Designing a minibinder for a Methanothrix DUF1059 protein

The target is the DUF1059 domain-containing protein from Methanothrix sp.

Target sequence: MSMAKEEYKQLSCSDIGMACGFQVRAKTSDEVMKHAKTHATEAHSLKEISSNTEKKIKDNIKTVSVDVPEKK

Starting binder sequence: SNNFTELEQDLFNDMIKSMRENVREMARAGGRAGLRAARRKERRAFEGLSPAQRREGYRILEETIARVARAIQ

Modelled complex:
Amino acid sequence: MSMAKEEYKQLSCSDIGMACGFQVRAKTSDEVMKHAKTHATEAHSLKEISSNTEKKIKDNIKTVSVDVPEKK
Amino acid sequence: SNNFTELEQDLFNDMIKSMRENVREMARAGGRAGLRAARRKERRAFEGLSPAQRREGYRILEETIARVARAIQ
């Protein structure tokens, strides 16, 4: 099977200094942030994330290259 | 490097602020039973933090509960 490389945005708890196992990967930083906010609310009891914190989280979102099966 | 330390602290501060609001809200809704529920909920929320932050979070939680409990006695 032939593989191609696609770029994704990724964030984990360890990327922001937290000791949990959460990780999310999505095509855009906005999607990553949306899922990260949901996780923060459900897992860490965060009702609001300050704009300063949000900016710092976004600055720590990584771009990763992922092997995916080629499509026609 | 130290950007992660600043982010970690900012997140912790946001969590503490949320915890205080939650404790007050739950106490207003259910009195002392609300405070017991708030303690259980917030302790679970802090379980994923580093040991040092977890200890500090639990300390602040008990302080907050004690203050609110005195206010609704």

All structures and binding effects described here are computed predictions, not measurements.

1. Problem: What do Phe4→Tyr and Ser18→Lys, both in the binder's first helix, do to the starting sequence? Solution: They are predicted to impair binding. Neither version docks reliably, so contacts cannot explain the difference. The start remains the parent sequence, the one on which further substitutions are made.

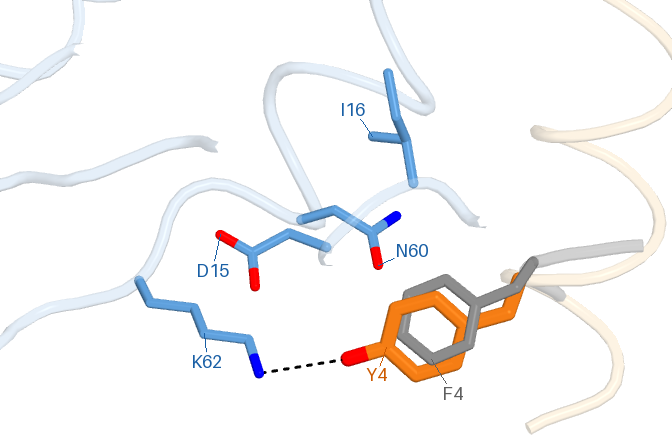
Binder Phe4→Tyr with target Asp15, Ile16, Asn60 and Lys62; the old side chain is gray, the new one orange and target residues blue. Each close-up shows one of several predicted models, with close polar atoms joined by dashes; the description keeps to bonds found in a majority of the models.

2. Problem: How does the binder fare with Glu25→Asp in its first helix and Arg44→Leu in its second? Solution: Predicted affinity is about the same. Shortening an acid and removing a positive charge leave the binder's placement uncertain, and neither substitution is kept.

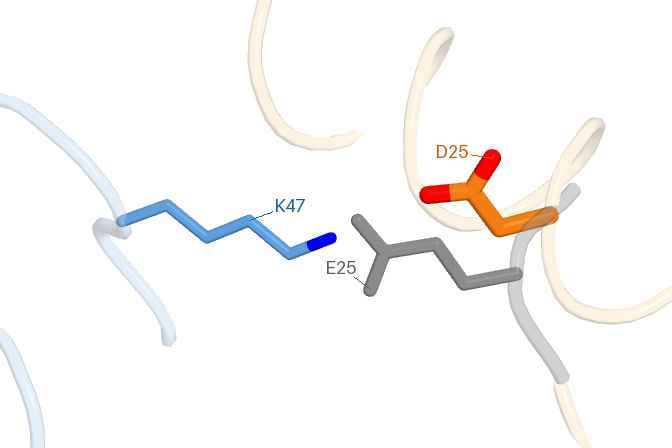
Binder Glu25→Asp with target Lys47.

3. Problem: What follows from Met15→Leu in the first helix and Lys41→Arg in the second? Solution: The modelled interface improves, and this design becomes the parent sequence. The binder now adopts a defined position, with Leu15 against target Leu46. Arg41 makes no consistent contact, so the hydrophobic leucine pairing is the likelier cause, although neither substitution is tested alone.

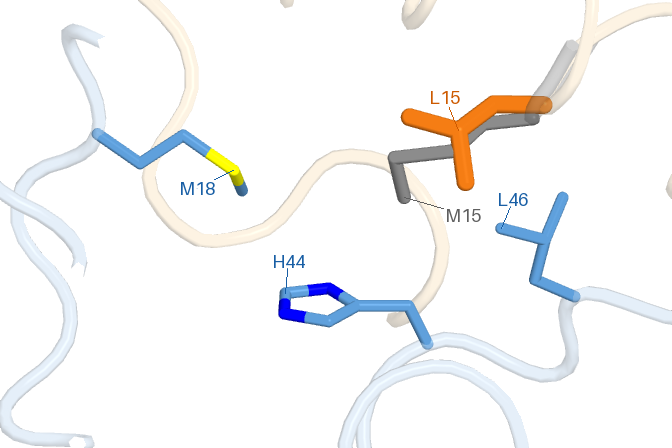
Binder Met15→Leu with target Met18, His44 and Leu46.

4. Problem: What happens with Leu7→Asn in the first helix, Glu42→Arg in the second and Gly48→Leu in a loop? Solution: Predicted affinity decreases sharply, and the design is dropped. In the parent sequence, Leu7 rests on target Ile16 and Lys56, Glu42 grazes target Ser45, and Gly48 forms a backbone-to-backbone hydrogen bond with target Ala19. The binder now loses its reliable placement, perhaps because asparagine sacrifices hydrophobic packing or leucine crowds the loop.

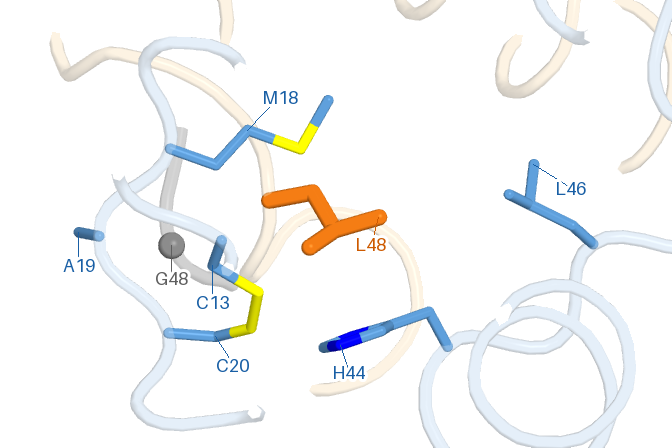
Binder Gly48→Leu with target Met18, Ala19, Cys20 and His44.

5. Problem: What is the effect of Phe4→Val with Arg41→Lys? Solution: Predicted binding is essentially unchanged, so the parent sequence stays. Neither old residue has a steady partner; Val4 brushes target Asp15, Ile16, Gly17 and Asn60, and Lys41 grazes target Ser45. Binder Leu7 and Leu15 gain packing against target Ile57 and His44, respectively, without evident benefit.

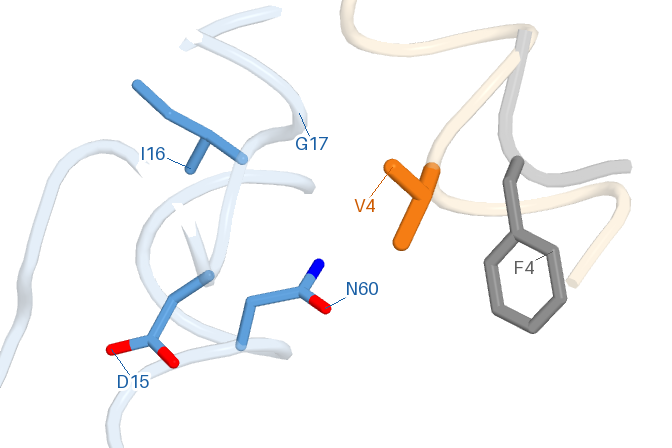
Binder Phe4→Val with target Asp15, Ile16, Gly17 and Asn60.

6. Problem: What comes of Glu8→Asn and Leu11→Phe in the first helix, plus Glu42→Met? Solution: They are predicted to stabilize the complex and are carried forward. Glu8 only skims target Gly17, whereas Asn8 hydrogen-bonds to the backbone of target Ile16. Leu11 lies against target Met18 and Thr53, while the larger Phe11 spans the hydrophobic target residues Ile16 and Met18. Met42 packs more fully against target Ser45, and binder Phe4 and Leu7 also gain contacts. Any of these changes could contribute.

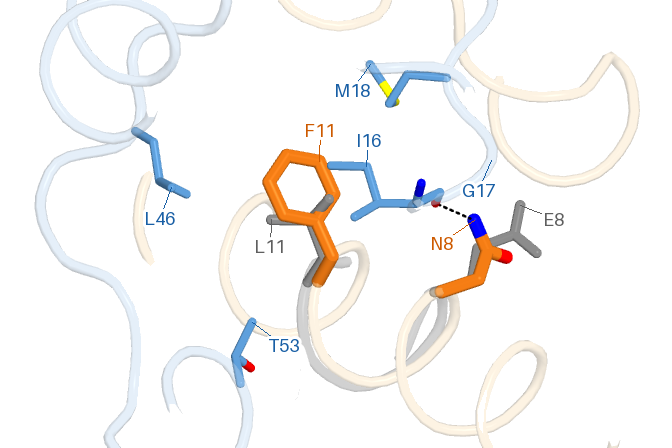
Binder Leu11→Phe and Glu8→Asn with target Ile16, Gly17, Met18 and Thr53.

7. Problem: What do Phe4→Val and Arg41→Lys do in this parent sequence? Solution: Predicted affinity increases, and both are kept. Phe4 covers target Asp15, Ile16 and Gly17, while Val4 retains only Ile16; Lys41 touches target Ser45 more lightly than arginine does. Binder Asn8 gains a hydrogen bond to the backbone of target Gly17. The smaller valine may let Asn8 settle, which would explain why the same pair is neutral in design 5, where position 8 is glutamate.

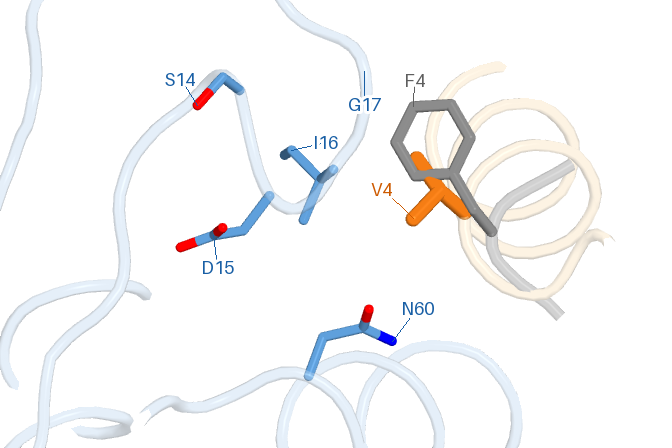
Binder Phe4→Val with target Asp15, Ile16 and Gly17.

8. Problem: How do Asn3→His and Leu15→Asn, both in the first helix, affect the complex? Solution: They are predicted to destabilize it greatly and are discarded. His3 loses light contact with target Lys56 and Asn60. Asn15 scarcely reaches target His44 and Leu46, where leucine packs, and binder Leu49 loses its hold on target Met18. A polar amide probably covers this largely nonpolar patch poorly.

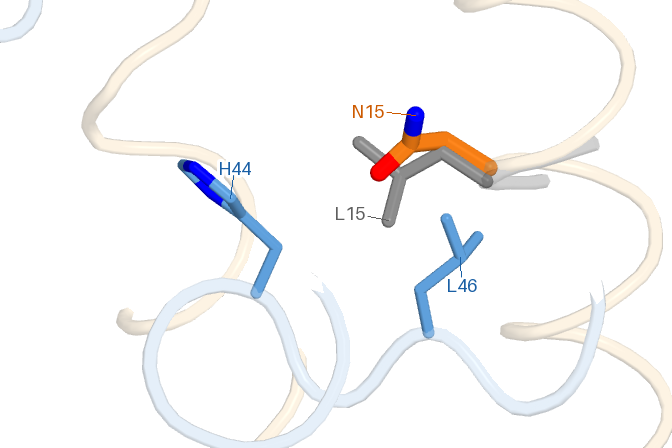
Binder Leu15→Asn with target His44 and Leu46.

9. Problem: What if the first helix carries Asp14→Glu and Asn22→Leu? Solution: The design is a poorer predicted binder and is set aside. Glu14 preserves aspartate's hydrogen bonds to target Ser50 and Thr53 and adds packing on target Ile49 and Thr53. However, the Leu22 side chain cannot replace asparagine's hydrogen bond to the backbone of target Ser45, and binder Asp10 loses its bond to target Asn52. These polar losses may outweigh the added packing.

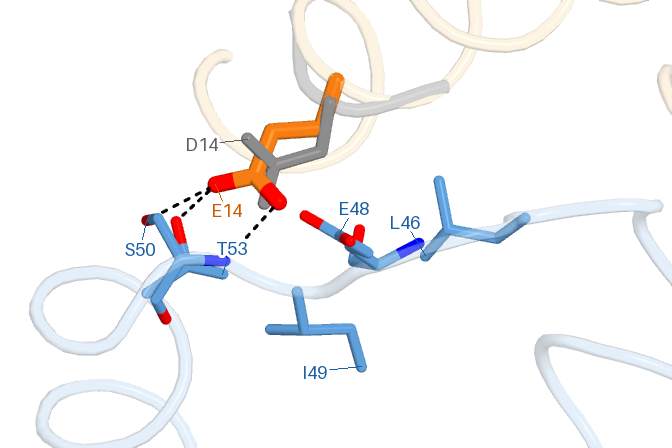
Binder Asp14→Glu with target Ile49, Ser50 and Thr53.

10. Problem: What results from Val4→Phe and Leu15→Met? Solution: The modelled interface deteriorates, leaving the parent sequence in place. Phe4 again spreads over target Asp15 through Gly17, and binder Asn8 loses its bond to target Gly17, consistent with crowding. Met15 keeps target Leu46 but trades target His44 for Met18, and the backbone of binder Ala45 loses its hydrogen bond to that histidine. Either substitution could be responsible.

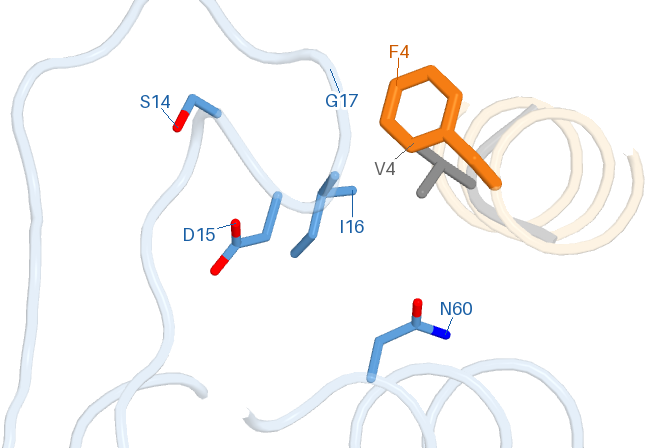
Binder Val4→Phe with target Asp15, Ile16 and Gly17.

11. Problem: How does the binder respond to Val4→Arg and the loop substitution Glu47→Asn? Solution: Predicted affinity holds about level, and neither is adopted. Arg4 extends beyond target Ile16 to Asp15 and Gly17, while Asn47, like glutamate, only brushes target Met18 and His44. Position 4 apparently tolerates a long, flexible side chain, but the wider contact brings no clear gain.

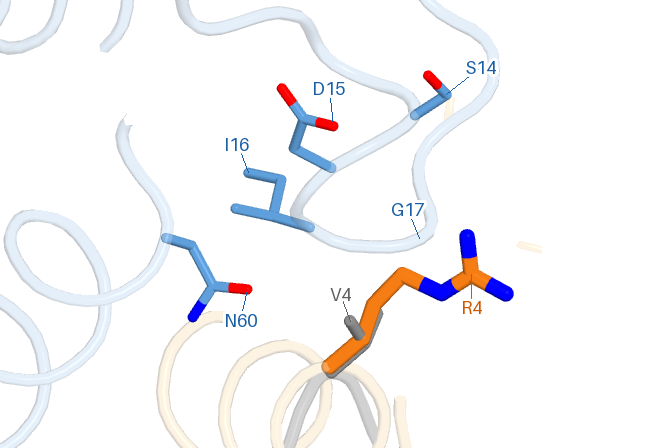
Binder Val4→Arg with target Asp15, Ile16 and Gly17.

12. Problem: What do Asn3→Phe, Lys41→Phe and the loop substitution Leu49→Gln do together? Solution: They are predicted to impair binding and are not retained. Phe3 packs against target Lys56 and Asn60, which asparagine only grazes; Phe41 loses touch with target Ser45; and Gln49 stays on target Met18. Binder Glu6 loses its salt bridge to target Lys56, and binder Leu7 and Phe11 lose packing on target Asn60 and Ile16, respectively. The ring at position 3 may displace more useful contacts.

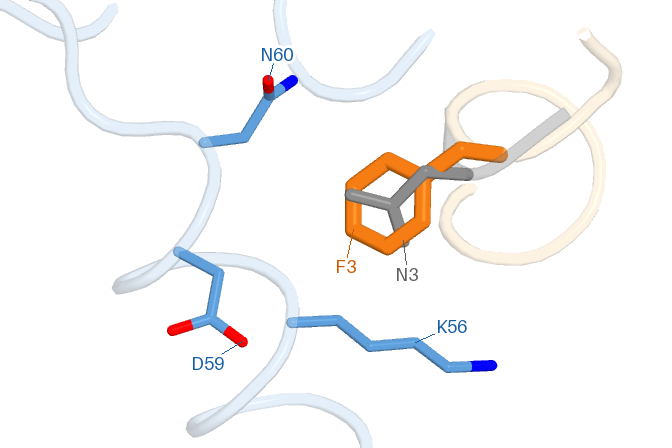
Binder Asn3→Phe with target Lys56, Asp59 and Asn60.

13. Problem: What happens when the loop takes Gly48→Ser and Leu49→Ile? Solution: The modelled interface deteriorates markedly, and the parent sequence stands. Ser48 keeps the backbone bond to target Ala19 and adds contact with target Cys20, but Ile49 retains little of leucine's packing on target Met18. The links from binder Glu6 to target Lys56 and binder Ala45 to target His44 also disappear. The loop may depend on glycine's flexibility, leucine's shape or both.

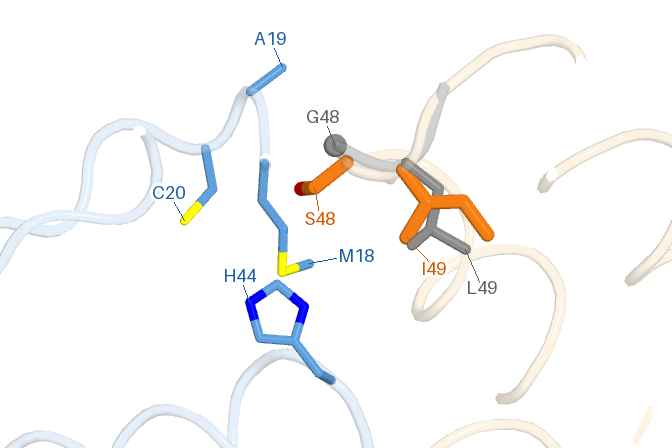
Binder Gly48→Ser and Leu49→Ile with target Met18, Ala19, Cys20 and His44.

14. Problem: What is the outcome of Glu6→Val and Phe11→Met in the first helix? Solution: Predicted affinity decreases steeply, and both are dropped. Val6 touches target Lys56 but has no charge to sustain the salt bridge. Met11 lies against target Thr53 instead of Ile16 and Met18, and binder Leu49 also loses its packing on target Met18. Both charge pairing and hydrophobic burial probably suffer.

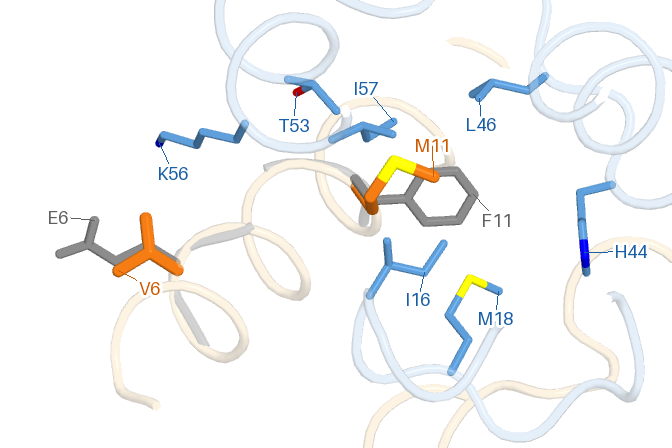
Binder Phe11→Met and Glu6→Val with target Ile16, Met18, Thr53 and Lys56.

15. Problem: How does a design with Leu15→Gln and Ser18→Gln compare? Solution: It is a much poorer predicted binder and is discarded. Gln15 replaces packing on target His44 and Leu46 with a hydrogen bond to the histidine's backbone. Gln18 keeps serine's contact with target Leu46 and its bond to the backbone of target Lys47, but both it and binder Glu21 lose packing on that lysine. Binder Ala45 also loses its bond to target His44. The new hydrogen bond seems insufficient compensation.

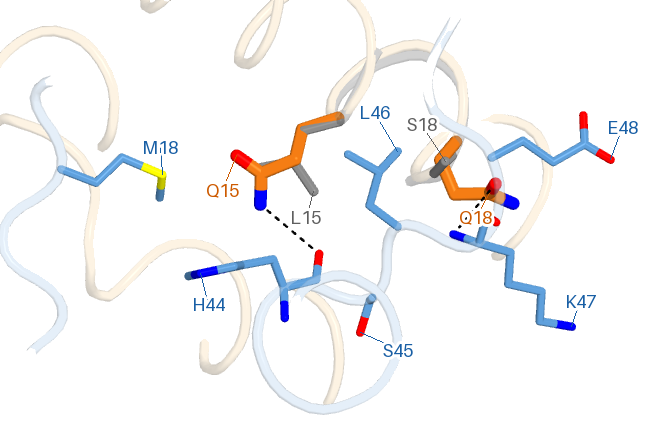
Binder Ser18→Gln and Leu15→Gln with target His44, Leu46 and Lys47.

16. Problem: What follows from Asn8→Thr, Asp14→Glu and Leu15→Ile? Solution: They are predicted to destabilize the complex severely, so none is kept. Thr8 bonds to the backbone of target Ile16 but misses Gly17. Glu14 still bonds to target Ser50 and Thr53, and Ile15 still meets target His44 and Leu46. Yet binder Leu7, Asp10 and Phe11 lose contacts with target Asn60, Asn52 and Ile16, respectively, suggesting that modest changes of shape together shift the helix.

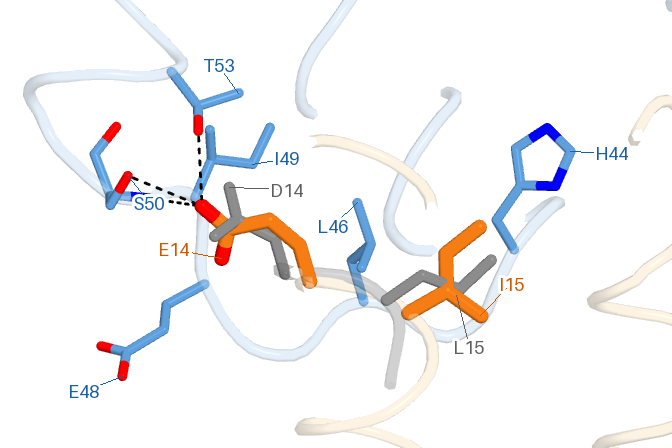
Binder Asp14→Glu and Leu15→Ile with target His44, Leu46, Ser50 and Thr53.

17. Problem: What is the effect of Phe11→Met with Asp14→Gly? Solution: Predicted affinity decreases, and the parent sequence is retained. Met11 exchanges firm packing on target Ile16 and Met18 for glancing contacts, and Gly14 has no side chain to bond with target Ser50 and Thr53. Binder Asn8 and Asp10 lose hydrogen bonds too. The contacts do not explain why the penalty is milder than in design 16.

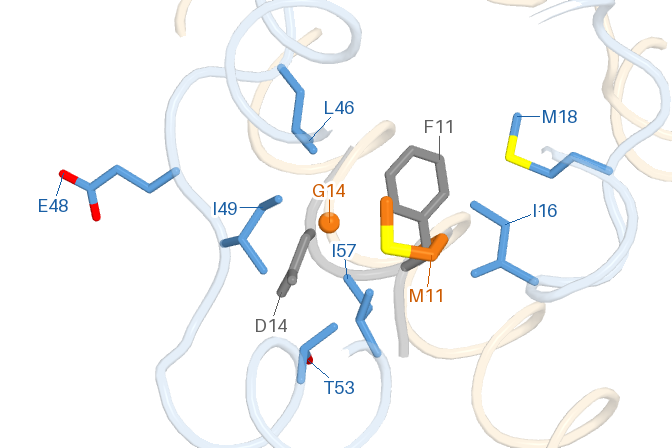
Binder Phe11→Met and Asp14→Gly with target Ile16, Met18, Leu46 and Thr53.

Design 7 is the best overall and a far better predicted binder than the start, with a confidently modelled interface. It carries Phe4→Val, Glu8→Asn, Leu11→Phe, Met15→Leu and Glu42→Met, while position 41 returns to lysine.

Final sequence: SNNVTELNQDFFNDLIKSMRENVREMARAGGRAGLRAARRKMRRAFEGLSPAQRREGYRILEETIARVARAIQ

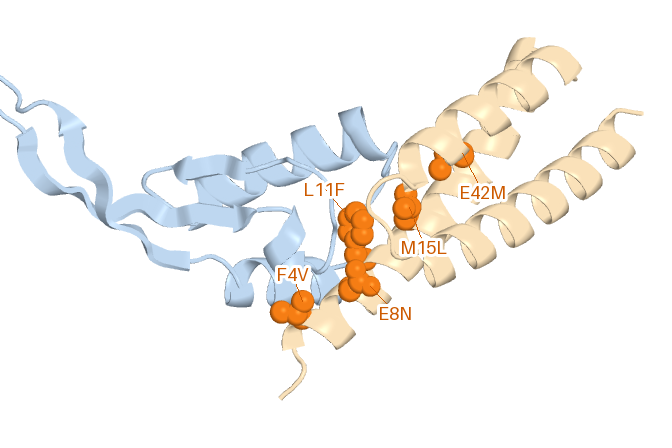
The final complex, with the target pale blue, the binder pale orange and side chains that differ from the start as orange spheres.

Against this target, the predictions favor a hydrophobic stripe along the binder's first helix: Leu7 on target Ile16 and Ile57, aromatic Phe11 across target Ile16 and Met18, and Leu15 on target His44 and Leu46. Short polar side chains border it, with Asn8 bonding to the target backbone at Ile16 and Gly17, Asp14 to target Ser50 and Thr53, Ser18 to the backbone of target Lys47, and Asn22 to that of target Ser45. The acids Glu6 and Asp10 pair with target Lys56. Beyond this helix, binder Met42, Ala45, Gly48 and Leu49 meet target Ser45, His44, Ala19 and Met18, respectively.

The predictions also favor valine over phenylalanine at binder position 4 once Asn8 is present. They disfavor designs with polar amides at 7 or 15, methionine at 11, no charge at 6, a replacement for Asp14, or changes to Gly48 and Leu49. Because the substitutions come in groups, each of these preferences is an inference.